Designing a nanobody against L-2,4-diaminobutyric acid acetyltransferase

The target, from Anaerotignum: MMKGGNVLYIRPLEEGDIKTVREILAQGAPFVASYNNYIYWMLGKYFPSTCLVAEKNGQIIGYIGALLSMEKQKIFVWQIAVNSNERGQQIGRRLLENIMTAAKKMGIDELEIAIDDDNIICQCMVKKLVQDLEGTITEKEKYKDEGFRETVYCVFIGKNQ

The starting nanobody: EVQLQESGGGLVQAGGSLRLSCAASGSTFTRLLGGWYRQAPGKQREVVAVITLSGRPRYVDSVKGRFTISRDNAKNTVYLQMNSLKPEDTAVYYCNVVIDRGDVTEEWGKGTLVTVSS

Here is the predicted structure of the unmutated complex.
């Protein structure tokens, strides 16, 4: 159930957010890992257009980390995580929508999204969003290592969107 | 509607064991993933373990080797065997399932308290 009065604000990751982002990522285990501070500092510094946080009432409650390819032709969505007390409020979808909007502004129509094979909620959210945007989603490859079993999905957003 | 009921919590001495059970009621769904989460006082809820329909378990590092998640599909129940308990395992433990009832949704139990005394 959505509540009025509390506006969700999505903005680039800042250095001051990193502690909270790492805590949110830890809550996403086993589907995502929380890495050291340096990784998120680097992502915020070098990928500010695709590493975003969701803020509500001055609190960081969600994070999406995505990388822009060297040729700037693809965006790779690496991590999506939402504070466990805020799940079910479509914050992850809102974060991904912001990445897709950023992609359109950059002239990028292809995204790759890595999702743990057991993360059914995330898989379904992505598939529904792509369907709502009249895009396509296919499996590109699978990755298995060190306790992760992930599928990388290739998503086309469509040029007439 | 789907209801989840946890049981098996209680007070236990450090080094002891408890077995949590989570029974799901409601006959019009397919349970895709089962899990146990916990929330200590003043802390955020965190995942403990998850198990897929096929029975593949996953654990957070802090419980690996001590806790075992399992499921009995015939009884529509998910279990968490907790061994070598530590005071830092003290929390309310919540059952969680991902189910298919036309849409894929996440359902939560009411929680069961586990207290590990030093």

The site combines a loop carrying target Ala29, Pro30 and Phe31, the acidic Asp116 and Asp118, a nonpolar helical patch at Ile120, Ile121 and Cys124, and the basic Arg87. Initially, the binder's CDR2 meets Pro30 and the aspartates, CDR1 meets Phe31 and Ile120, and CDR3 reaches the helix and Arg87. Numbering is sequential along each chain, without an antibody scheme.

All structures here are predictions, and every outcome is computed from them rather than measured. Each candidate makes swaps in the baseline, the best binder so far, and is compared with it.

1. Q: How does Leu32Asp + Leu33Ile + Val98Pro fare? A: It ranks lower and cannot be placed reliably. The original residues rest against target Ile120, Phe31 and Ile121, respectively. A charge beside nonpolar surface or a proline restricting the backbone could be responsible, but the swaps are not separated.

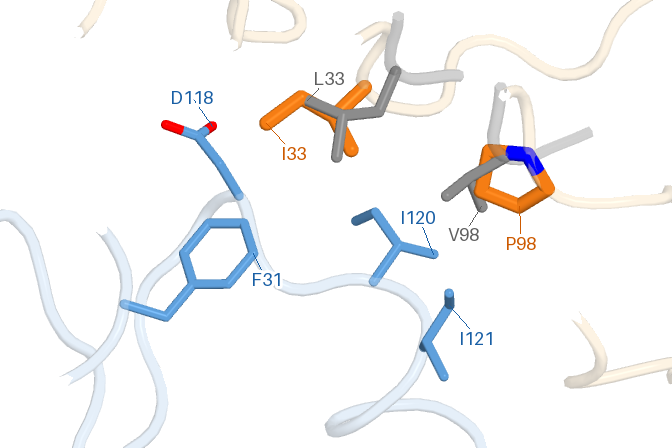
Leu33Ile and Val98Pro near target Phe31, Ile120 and Ile121, with old side chains gray, new ones orange and target residues blue. Throughout, dashed lines are the polar contacts of just the one model drawn; a bond that most other predictions lack is treated as absent in the text.

2. Q: What does Glu106Leu do? A: It gives a poorer predicted binder, with an uncertain pose. Binder Glu106 forms a salt bridge with target Arg87. Leucine has no charge to offer, so losing that pairing is the likely cost.

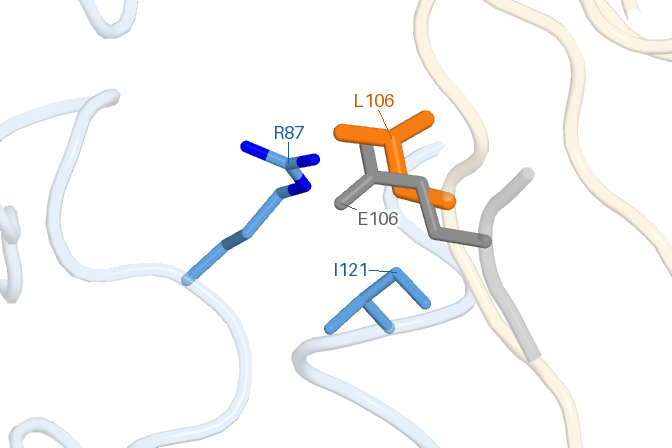
Glu106Leu with target Arg87 and Ile121.

3. Q: What about Leu32Phe + Val98Ile + Glu106Ile? A: This ranks worse, and no dependable pose emerges. Larger side chains replace those against target Ile120 and Ile121, while the partner of Arg87 again loses its charge. That loss may suffice, leaving the other swaps unjudged.

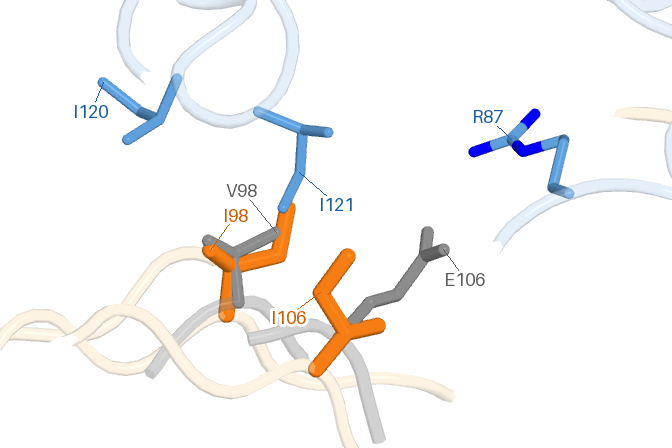
Val98Ile and Glu106Ile overlaid on the baseline pose, with target Arg87, Ile120 and Ile121.

4. Q: How does Arg58Gly compare? A: It ranks higher and becomes the baseline. Binder Arg58 lies against target Pro30, hydrogen-bonds to the backbones of Pro30 and Gly147, and pairs with Asp116 and Asp118. Glycine only grazes Ala29 and Pro30, and the pose shifts. Binder Tyr37 gains a hydrogen bond to target Arg87, and binder Thr52 now meets Pro30. Binder Val47 moves from Ala29 to Gln27, and binder Arg56 stops leaning on the like-charged target Arg149. Removing a bulky side chain, even a well-connected one, apparently allows a better overall fit.

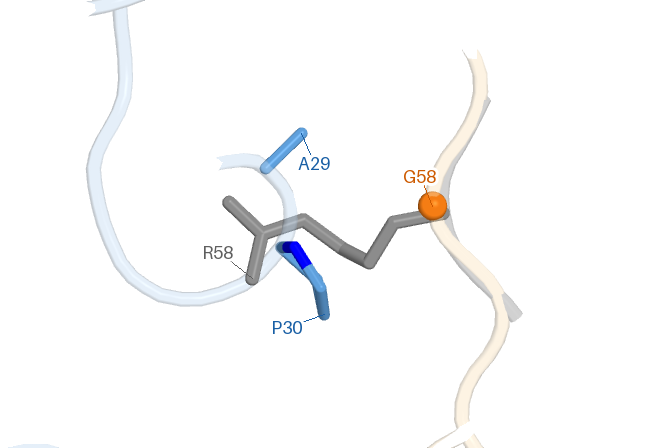
Arg58Gly near target Ala29 and Pro30, with the old binder overlaid on the new pose.

5. Q: Where does Gly58Asp rank? A: Far lower, with no clear placement on the target. Aspartate adds bulk and charge where glycine skims target Ala29 and Pro30. It may crowd that loop or repel the target's aspartates.

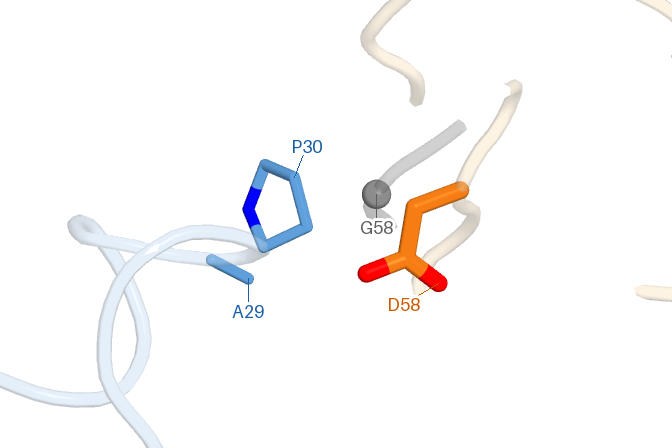
Gly58Asp beside target Ala29 and Pro30.

6. Q: What happens with Leu32Val? A: The ranking is essentially unchanged, and leucine stays. Neither side chain keeps a consistent target contact in this pose, which probably explains the tolerance.

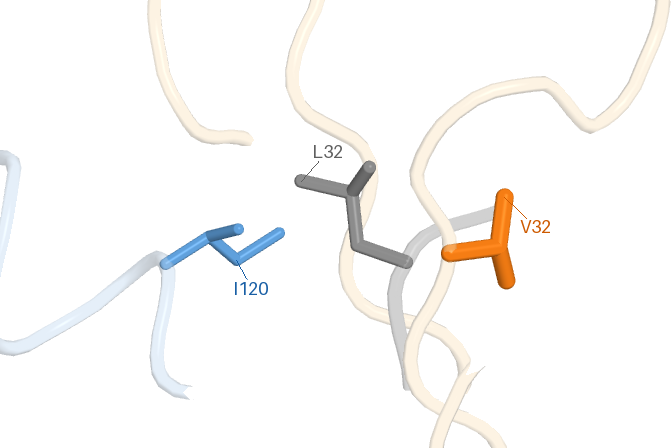
Leu32Val with target Ile120.

7. Q: What does Thr52Lys do? A: It is a much poorer predicted binder, lacking a reliable pose. Binder Thr52 nestles against target Pro30, Phe31 and Asp118, and hydrogen-bonds to Asp118. Lysine complements the acid in charge but is probably too long for this space.

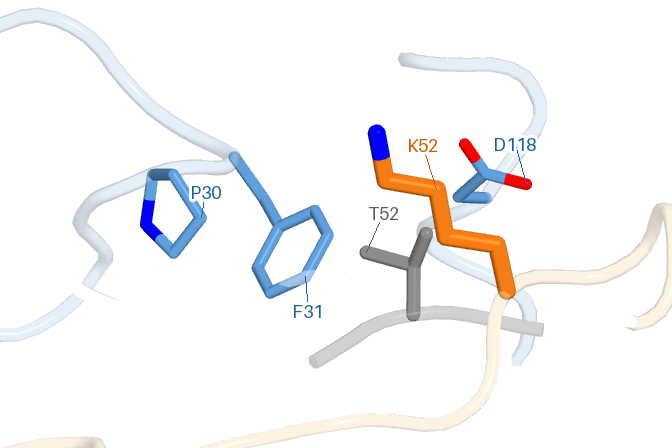
Thr52Lys among target Pro30, Phe31 and Asp118.

8. Q: How does Thr28Ser + Val98Trp + Ile99Val fare? A: It ranks better, and all three swaps enter the baseline. Binder Val98 touches target Ile121, whereas tryptophan's broad ring reaches both Ile121 and Arg87. Binder positions 28 and 99 have no lasting contact before or after. The added packing is a plausible cause, though no candidate isolates it.

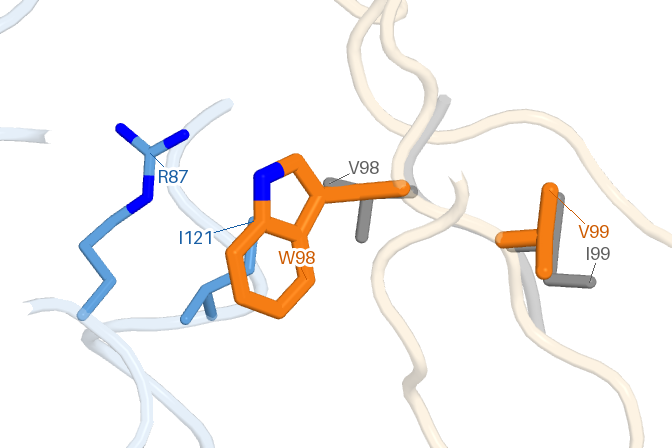
Val98Trp and Ile99Val with target Arg87 and Ile121.

9. Q: What comes of Leu53Phe + Ser54Tyr + Tyr59Asp? A: The candidate ranks far worse, and its placement is doubtful. Binder Ser54 hydrogen-bonds to target Asp118, while Leu53 and Tyr59 only brush Asp118 and Ala29, respectively. Two new rings might crowd the acid, but the new charge at 59 could also matter.

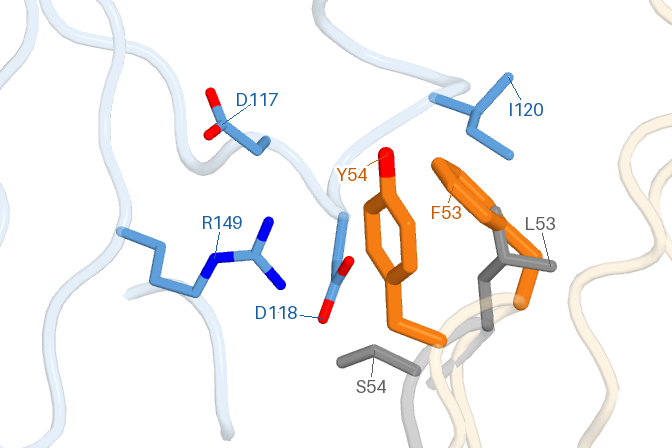
Leu53Phe and Ser54Tyr near target Asp117, Asp118, Ile120 and Arg149.

10. Q: And Val50Thr + Ser54Asp + Arg56His? A: It ranks much lower, with no trustworthy pose. Binder Val50 lightly touches target Ala29 and Pro30, Ser54 bonds to Asp118, and Arg56 forms salt bridges with Asp116 and Asp118. Adding an acid while substituting mostly neutral histidine probably suits this acidic patch poorly.

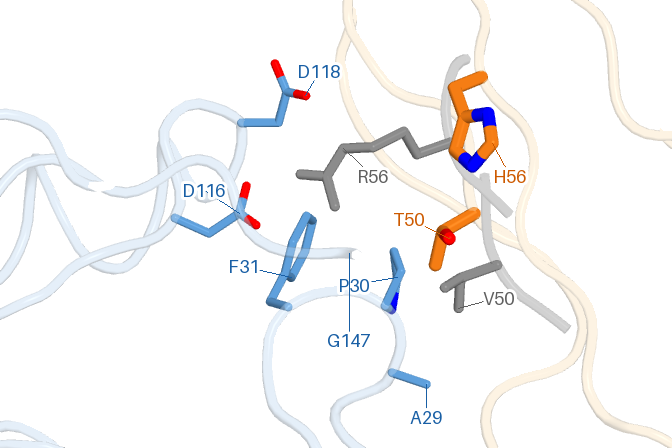
Val50Thr and Arg56His with target Ala29, Pro30, Asp116 and Asp118.

11. Q: How does Arg56Lys + Gly58Asn + Tyr59Phe compare? A: It is a far poorer predicted binder, and the pose is unresolved. Lysine keeps the charge but lacks arginine's forked tip for engaging target Asp116 and Asp118. Asparagine adds bulk beside Ala29 and Pro30, and phenylalanine drops a hydroxyl from a residue skimming Ala29. Their separate effects are unknown.

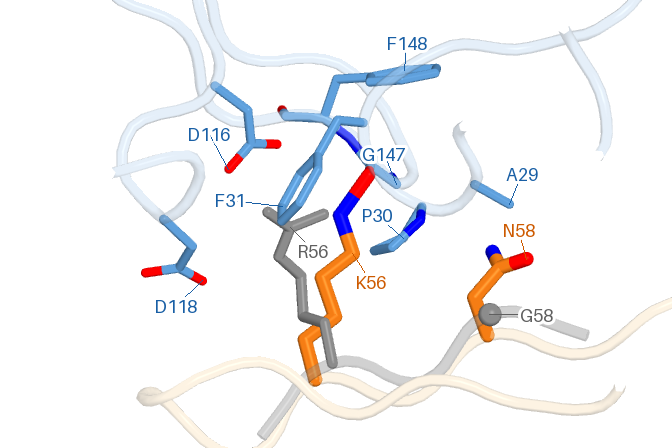
Arg56Lys and Gly58Asn with target Ala29, Pro30, Asp116 and Asp118.

12. Q: What does Glu106Asp do? A: It ranks far lower and is not reliably docked. Aspartate keeps the charge that pairs with target Arg87 but is one carbon shorter. Together with the leucine and isoleucine candidates, this suggests that both charge and reach matter.

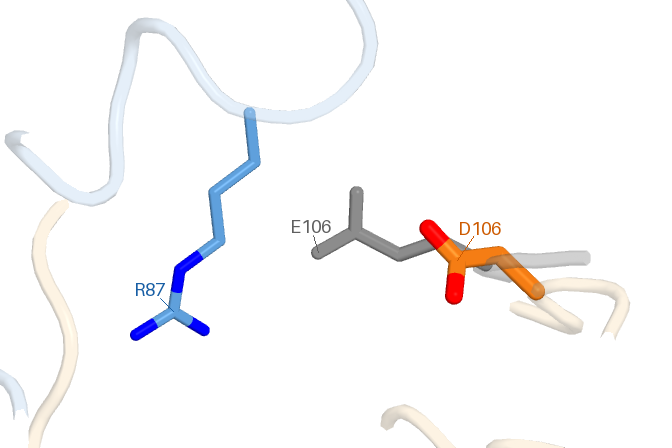
Glu106Asp with target Arg87.

13. Q: Where does Thr52Phe + Arg56Ile + Val104Ala rank? A: Much worse, with the pose left uncertain. The swaps remove binder Thr52's hydroxyl and Arg56's charge, both partners of target Asp118, and trim a residue grazing Ile121 and Cys124. Depriving the aspartates of polar partners is a likely contributor.

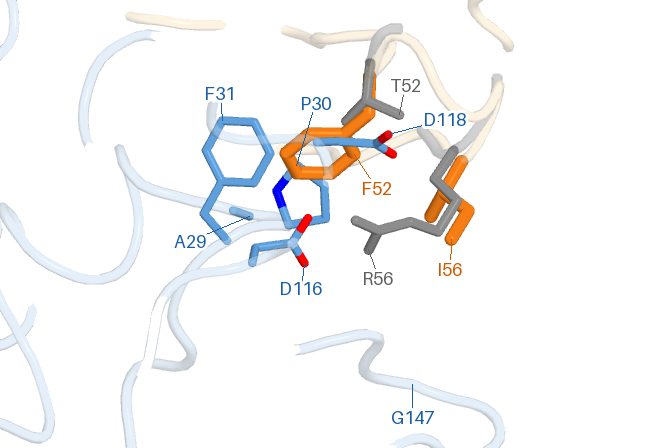
Thr52Phe and Arg56Ile overlaid on the baseline pose, with target Pro30, Phe31, Asp116 and Asp118.

14. Q: What happens with Arg31Ile? A: This is a better predicted binder and becomes the baseline. A charged CDR1 side chain turns nonpolar, but neither version holds a target contact, so the contacts do not explain the gain.

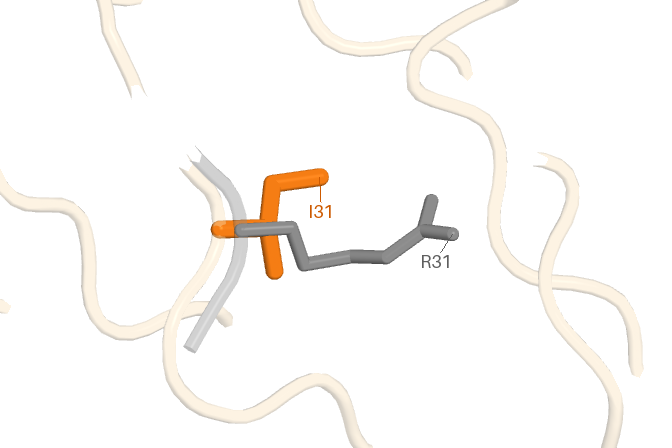
Arg31Ile, with no target residue near enough to draw.

15. Q: How does Thr52Asn fare? A: It ranks much lower, without a convincing pose. Asparagine can hydrogen-bond but lacks threonine's compact, branched shape. As with lysine and phenylalanine, it may fit poorly among target Pro30, Phe31 and Asp118.

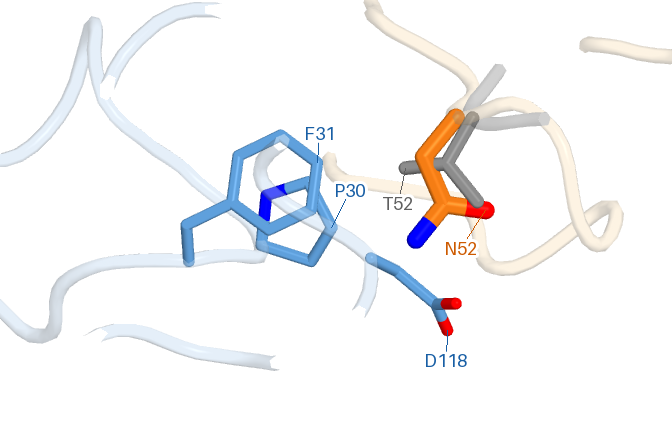
Thr52Asn among target Pro30, Phe31 and Asp118.

16. Q: What about Ser54Asp + Gly58Arg + Arg101Asn? A: The candidate ranks far worse, and its position is unclear. An acid replaces the serine bonded to target Asp118, and bulk returns beside Ala29 and Pro30. Either could hurt, while binder Arg101 has no regular contact to lose.

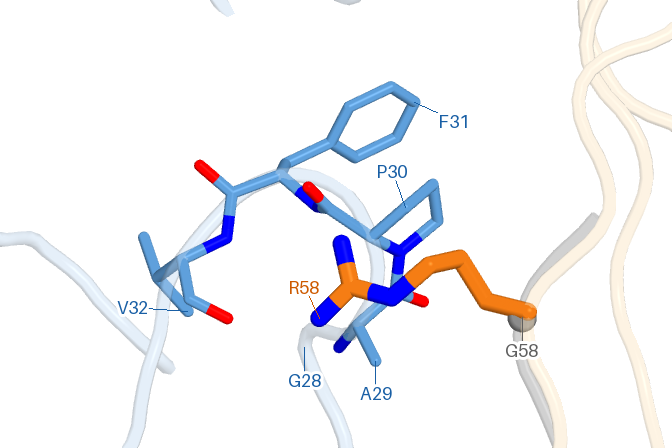
Gly58Arg overlaid on the baseline pose, with target Ala29, Pro30 and Phe31.

The best design is candidate 14, carrying Thr28Ser + Arg31Ile + Arg58Gly + Val98Trp + Ile99Val. It ranks far higher than the start, although its predicted interface is only moderately confident.

Its sequence: EVQLQESGGGLVQAGGSLRLSCAASGSSFTILLGGWYRQAPGKQREVVAVITLSGRPGYVDSVKGRFTISRDNAKNTVYLQMNSLKPEDTAVYYCNVWVDRGDVTEEWGKGTLVTVSS

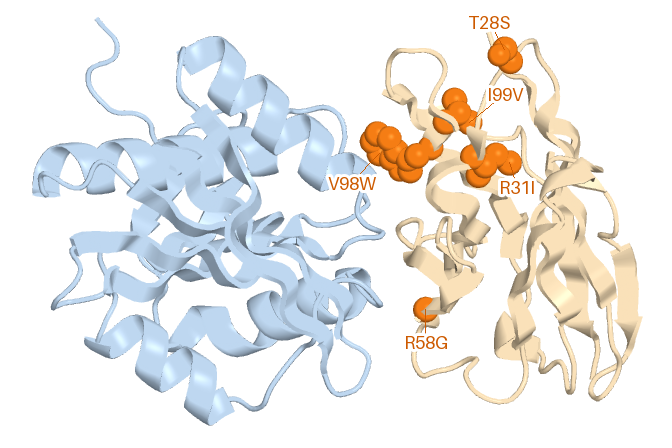
The final complex, with the target pale blue, the binder pale orange and side chains differing from the start as orange spheres.

What does this target want? At target Asp116 and Asp118, the predictions favor binder Thr52, which both packs and hydrogen-bonds, alongside a small hydroxyl at Ser54 and a long positive side chain at Arg56. The latter two are varied only in combination, so their roles are less certain. At target Arg87, they favor a full-length acid, Glu106, supported by a hydrogen bond from Tyr37.

Nonpolar side chains cover the rest: binder Leu32 on target Ile120, Leu33 on Phe31 and Ile121, and Trp98 on Ile121, though valine is tolerated at 32. In the framework, binder Val47 rests on target Gln27, and Arg45 makes a backbone hydrogen bond to Asn85. Glycine is preferred at binder position 58, and isoleucine at 31 for reasons that remain unclear.

The predictions argue against bulk at binder positions 52 and 58, added acids near the target's aspartates, and shortening or neutralizing Glu106.